# Minibinder replacements against a Deinococcus NIPSNAP protein

The target was a NIPSNAP domain-containing protein from an unclassified Deinococcus.

Target sequence: MIVVRNIFQLHFGKAKEALPLLKEMAALSPEGSARILADVTGSFYTMVLEITVADMADLETQYRAEVGNPAWSPLYARFTPLVLAGSREIFRIVD

Starting minibinder: SYKDLKEDPSEEKIEGLSVSEAMQAVIEITLKAMEDNSLELYELAFKALKVALKKHPNQKILQEMLQNSRQYLTAARKAAAQ

Here is the predicted structure of the unmutated complex.
């Protein structure tokens, strides 16, 4: 199992606007595969879209399906202006 | 817990929490504050951290949580003033 964290540093004060958009983008993922995290400590105004998939091939398949969804581009276009910077982290699940 | 502090947000109730209980309550309150866009709940979370830090002054994790809580509260106050 693979966990992908898409980490977004928001512009200060933009959590109100960003969170609903991020929830809508997460809803385009398969049920139960996506969750949203927010900072308790660490870098201020951090939102994380965390996606769990079986392996890297499944990640590629899911990404292509999501960006091919006609709802994706309008949401992403509204979301990116709220983001100062972003990064991606990929972890293997150790059981 | 969030429910306990929402029902009784007194300094006395907060002072009765362990470090772990205070952390969990603040996490839950802040989530609800974000969902509801609630200045009152951001203020409660900040108050809870301030009181807990008085009781447990050397807890680095509480100091760190306070910094993040302050930024959310500052932004919420600025938005409410506009």
């Amino acid at each position: 199992m693979i966990v992908v964290r898409n980490i977004f540093q928001l512009h200060f004060g933009k959590a109100k606007e960003a969170l609903p958009l991020l929830k809508e983008m997460a809803a385009l993922s398969p049920e139960g595969s996506a969750r949203i995290l927010a900072d308790v400590t660490g870098s201020f105004y951090t939102m994380v879209l965390e996606i769990t998939v079986a392996d890297m091939a499944d990640l590629e398949t899911q990404y292509r399906a999501e960006v091919g969804n006609p709802a994706w581009s309008p949401l992403y276009a509204r979301f990116t202006p709220l983001v100062l910077a972003g990064s991606r982290e990929i972890f293997r699940i150790v059981d | 817990s969030y429910k306990d502090l929402k029902e009784d947000p007194s300094e006395e109730k907060i002072e009765g929490l362990s470090v772990s209980e205070a952390m969990q309550a603040v996490i839950e309150i802040t989530l609800k504050a974000m969902e509801d866009n609630s200045l009152e709940l951001y203020e409660l979370a900040f108050k809870a951290l301030k009181v807990a830090l008085k009781k447990h002054p050397n807890q680095k994790i509480l100091q760190e949580m306070l910094q993040n809580s302050r930024q959310y509260l500052t932004a919420a106050r600025k938005a409410a003033a506009q």

Every structure here was predicted, and every binding outcome was computed from those structures rather than measured.

## Step 1: N68D

The N68D variant was predicted to lose affinity for the target. The replacement put a negative charge in place of a neutral amide on binder helix 5. Neither version docked reliably, so no contact could explain the loss. The starting design remained the parent sequence.

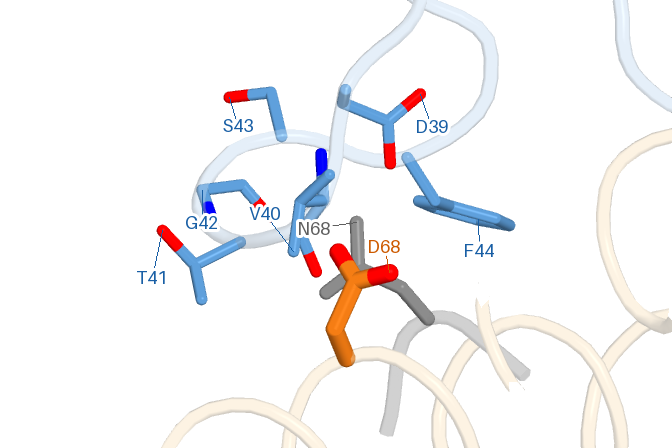
N68D near target residues D39 to F44, with the old side chain in gray, the new one in orange and the target's residues in blue. Here and below, any dashes link polar atoms that lie close in one sampled model; only those that persist from model to model count as bonds in the text.

## Step 2: N68I

The modelled affinity conferred by N68I trailed that of the parent sequence. Isoleucine offered a branched, greasy side chain with none of asparagine's hydrogen-bonding ability. The binder's placement stayed uncertain, leaving the cause open, and N68 was kept.

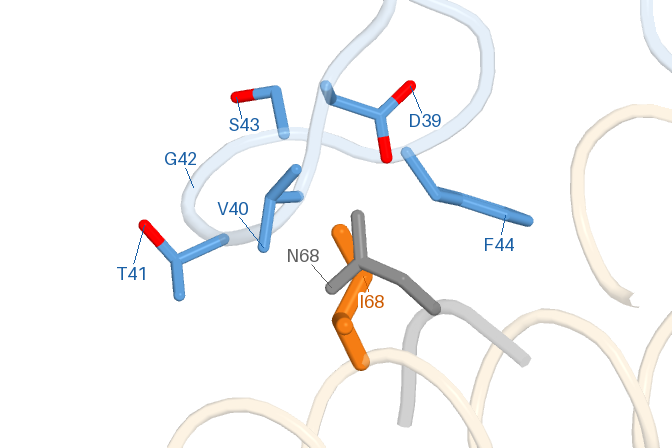
N68I beside target residues D39 to F44.

## Step 3: Y72R

Modelling suggested that, upon Y72R, the binder lost affinity. An aromatic ring one turn further along helix 5 gave way to a flexible, positively charged chain. With no dependable complex before or after, the loss could not be traced to a contact, and arginine was dropped.

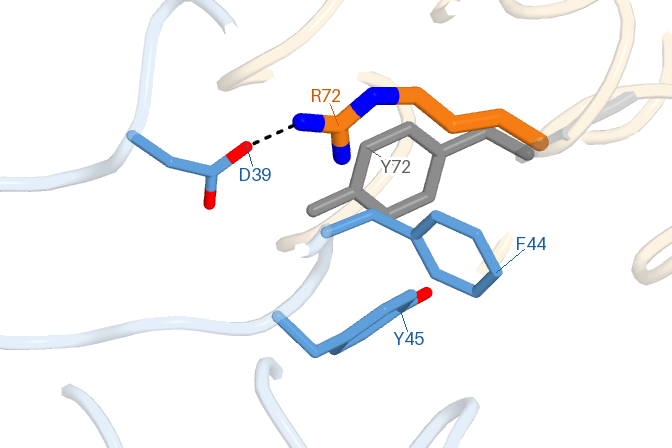
Y72R with target D39, F44 and Y45, the old binder laid onto the new pose.

## Step 4: Y72I

The Y72I variant's predicted affinity was lower than that of the parent sequence. Isoleucine kept the position hydrophobic but gave up the ring and its hydroxyl. Again no clear binding mode emerged to explain the result, and Y72 stayed.

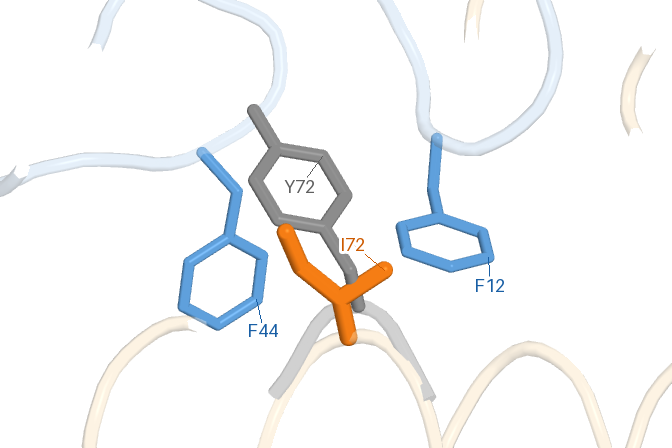
Y72I with target F12 and F44, the old binder laid onto the new pose.

## Step 5: M34N and Q71R

As a result of M34N and Q71R together, predicted affinity increased. The binder, previously without a settled position, now had a defined interface. On helix 3, N34 rested against target Y45. On helix 5, R71 lay against target F44 and hydrogen-bonded to the backbone of target G42.

Arginine may have suited this spot because its long chain can cover an aromatic ring while its tip donates to a backbone carbonyl. Neither replacement was tested alone, so the gain belonged to the pair, and both entered the parent sequence.

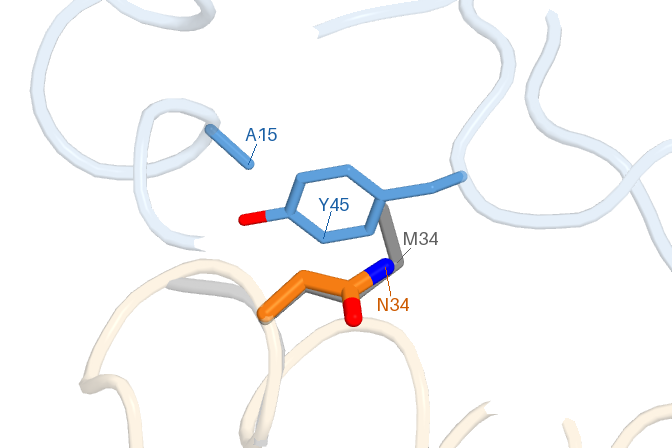
M34N with target A15 and Y45, the old binder laid onto the new pose.

## Step 6: A52K

Carrying A52K, the binder was predicted to bind better than the parent sequence. This helix 4 position made no lasting contact with the target as either alanine or lysine, so the contacts did not explain the gain. An indirect effect on the binder's own fold was possible. K52 was carried forward.

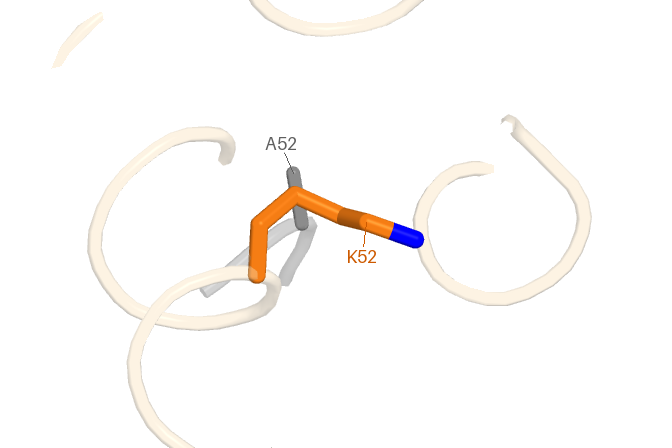
A52K, with no target residue close enough to be drawn.

## Step 7: N68G

The N68G variant was predicted to lose much of its affinity. In the parent sequence, N68 hydrogen-bonded to target D39 and the backbone of G42 while resting on T41. With glycine, the binder no longer docked reliably.

The amide probably anchored helix 5 to this target loop, and glycine may also have loosened the helix. The earlier losses with aspartate, which could repel D39, and isoleucine, which has no polar side-chain atoms, fitted this reading, though they came from poorly defined complexes. N68 was retained.

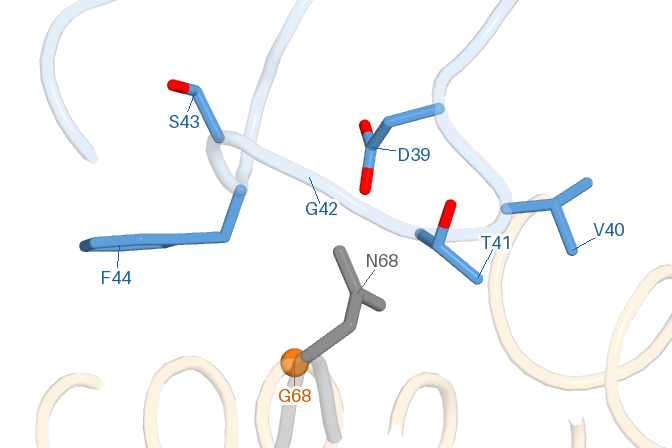
N68G beside target residues D39 to F44.

## Step 8: N34W

The computed affinity conferred by N34W fell far short of that of the parent sequence. The compact asparagine had fitted against target Y45, whereas the tryptophan variant had no well-defined placement on the target. The indole was plausibly too bulky for the site. The poor docking of the earlier designs with methionine here agreed with that idea, although they also lacked R71. N34 stayed.

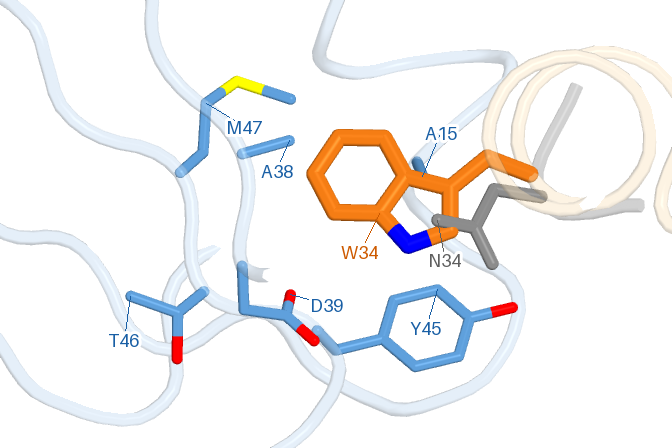
N34W with target A15, A38, D39, Y45, T46 and M47.

## Step 9: A79Y

Modelling suggested that, upon A79Y, the binder gained affinity. Alanine, near the end of helix 5, had made no sustained contact, but tyrosine reached target F12 and G13. Its flat ring probably suited a patch formed by an aromatic side chain and the exposed backbone of a glycine. Y79 joined the parent sequence.

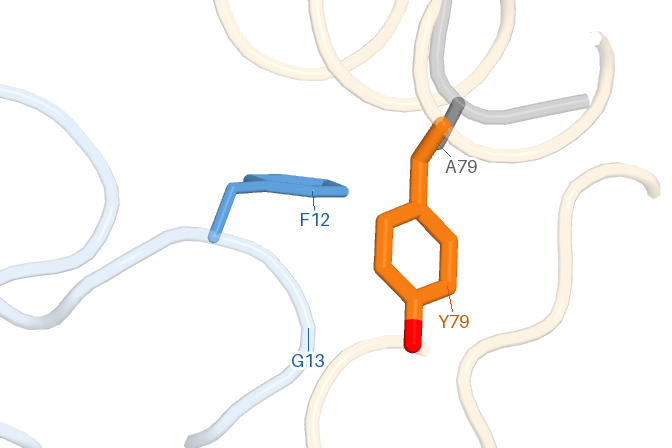
A79Y with target F12 and G13.

## Step 10: E64D

The E64D variant's predicted affinity was about the same as that of the parent sequence. Both acidic side chains leaned on target T41 from helix 5, which suggested that the contact tolerated a shorter chain. With nothing gained, E64 was kept.

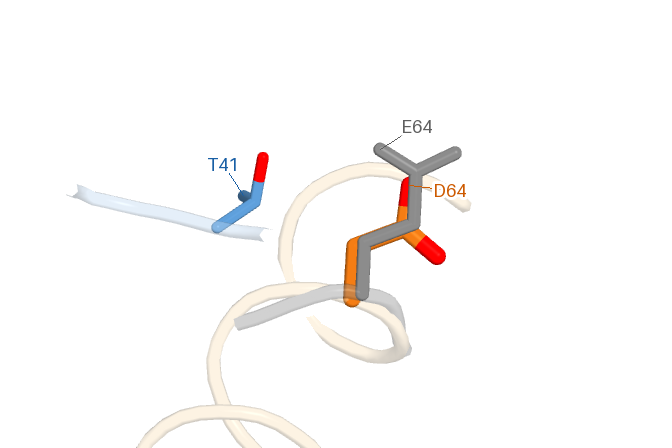
E64D with target T41.

## Step 11: A75V

As a result of A75V, predicted affinity decreased sharply. Valine still touched target F12 and F44, as alanine had, but binder Y79, a turn further along helix 5, lost its contact with target G13. The likely explanation was that alanine already filled the space by these rings, and the branched side chain pushed the end of the helix away. A75 remained.

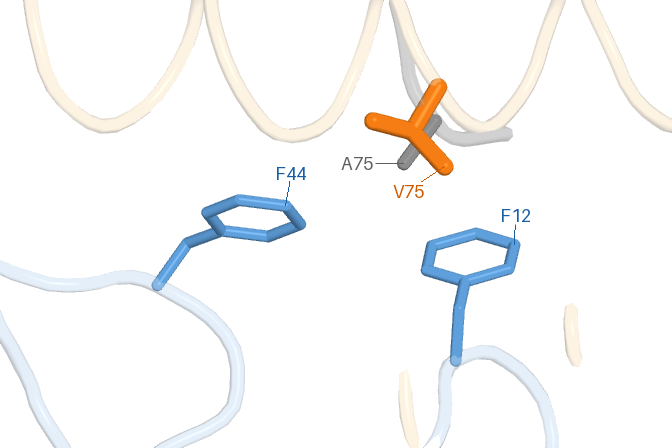
A75V with target F12 and F44.

## Step 12: Y72F

Carrying Y72F, the binder was severely impaired in modelled binding relative to the parent sequence. Tyrosine had nestled against target D39, F44 and Y45, hydrogen-bonding to D39 and to the backbone of Y45. Phenylalanine kept the packing with F44 and Y45 but lost the hydrogen bonds and all contact with D39.

Since only the hydroxyl was removed, its polar contacts appeared to be central to the interface. Arginine and isoleucine, tried before the binder had a defined pose, also lacked this combination of ring and hydroxyl. Y72 was preserved.

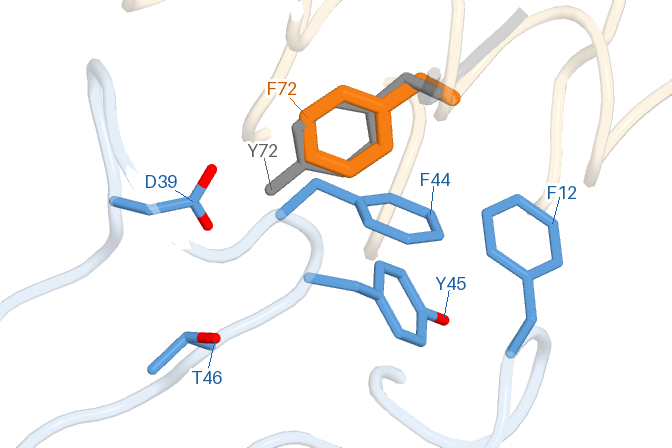
Y72F with target F12, D39, F44, Y45 and T46.

## Step 13: E35M

The E35M variant was predicted to gain affinity. Glutamate on helix 3 had touched only target L19, while methionine spread across A15, K16 and L19 on a target helix. A flexible, nonpolar chain probably matched alanine, leucine and the hydrocarbon stem of lysine better than a carboxylate did, despite the positive charge on K16. M35 became part of the parent sequence.

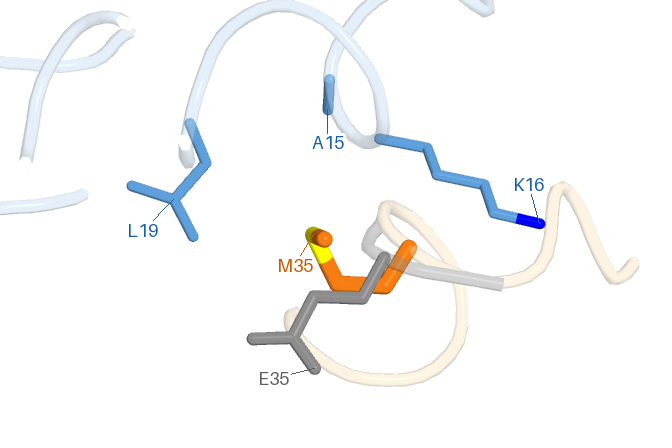
E35M with target A15, K16 and L19.

## Step 14: M23K

The modelled affinity conferred by M23K roughly equalled that of the parent sequence. Neither side chain engaged the target consistently from this early part of helix 3, which probably explained why the added charge mattered so little. The replacement was not adopted.

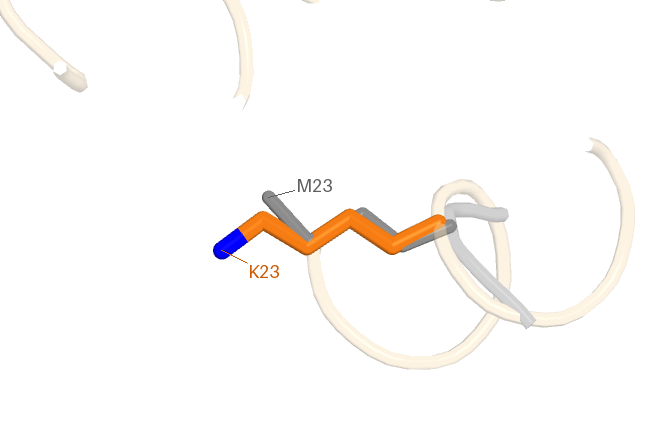
M23K, with no target residue close enough to be drawn.

## Step 15: G16K and M23K

Modelling suggested that, upon G16K and M23K together, the binder retained about the same affinity. Position 16 on helix 2 and position 23 on helix 3 had no stable target contact before or after, so the lysines apparently found nothing on the target to pair with. The parent sequence was unchanged.

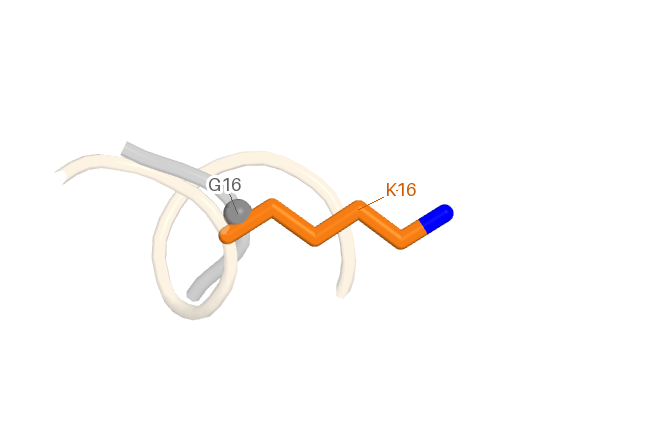
G16K, with no target residue close enough to be drawn.

## Step 16: L31M and F46Y

With L31M and F46Y, predicted affinity was much the same as that of the parent sequence. On helix 3, leucine had made no regular contact, and methionine only grazed target L19, A38 and M47. Binder position 46, on helix 4, had no steady partner on the target with either ring. The faint new contacts seemed too slight to matter, and neither replacement was kept.

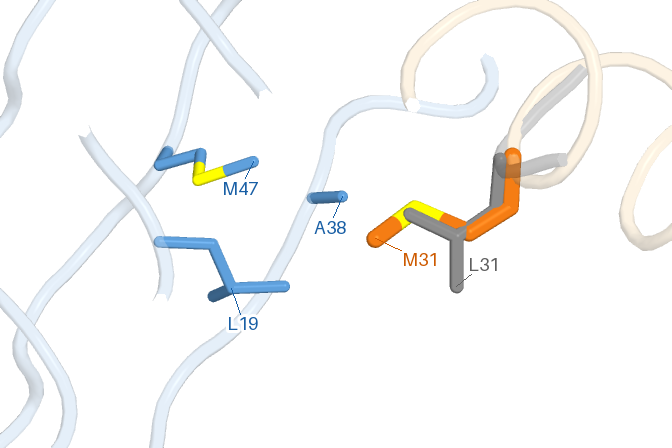
L31M, made alongside F46Y, with target L19, A38 and M47.

## Step 17: L31M and K60R

After L31M and K60R, predicted affinity held. M31 again just brushed target L19, A38 and M47, while position 60 on helix 5 stayed positively charged and without a lasting target contact. A second pairing with no benefit suggested that methionine added little at position 31. Both replacements were left out.

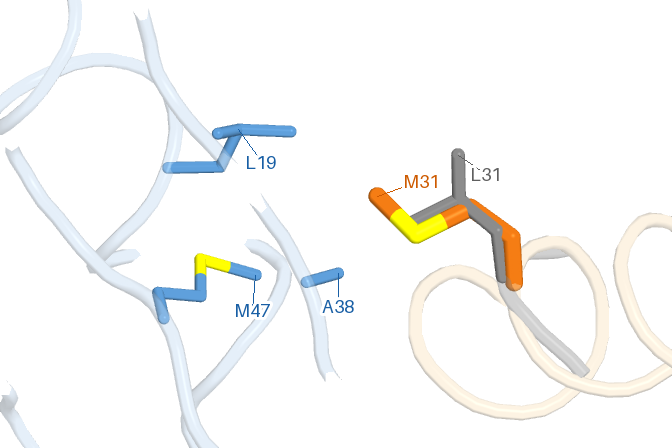
L31M, made alongside K60R, with target L19, A38 and M47.

## Resulting design

The best design carried M34N, E35M, A52K, Q71R and A79Y. It was predicted to bind far better than the starting design, through a well-defined interface.

Final sequence: SYKDLKEDPSEEKIEGLSVSEAMQAVIEITLKANMDNSLELYELAFKALKVKLKKHPNQKILQEMLQNSRRYLTAARKYAAQ

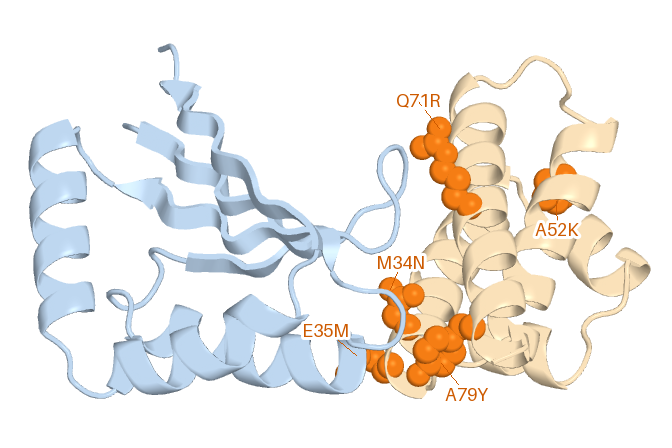
The whole final complex, with the target in pale blue, the binder in pale orange and the side chains that differ from the start as orange spheres.

## What the predictions favored

Binder helix 5 carried much of the interface, against the target loop from D39 to Y45. The predictions favored an amide at position 68, bonding to target D39 and the G42 backbone, and a tyrosine at 72, joining aromatic packing to hydrogen bonds with D39 and the Y45 backbone. Binder R71 lay on target F44, though its G42 hydrogen bond did not appear in the final model, and E64 or D64 served equally against target T41.

Around target F12, the models preferred a small alanine at binder position 75 and a large tyrosine at 79, which also covered target G13. On helix 3, they favored a compact asparagine at 34 against target Y45 and a flexible, nonpolar methionine at 35 across target A15, K16 and L19. Other contacts went untested: binder I27 and M65 on target V40, binder Y42 and A76 on target F12, and binder N37 hydrogen-bonded to the target G13 backbone.

The predictions argued most strongly against stripping the polar groups from binder positions 68 and 72 and against adding bulk at 34 or 75. Replacements without a firm target contact generally changed little, apart from the unexplained predicted gain with K52.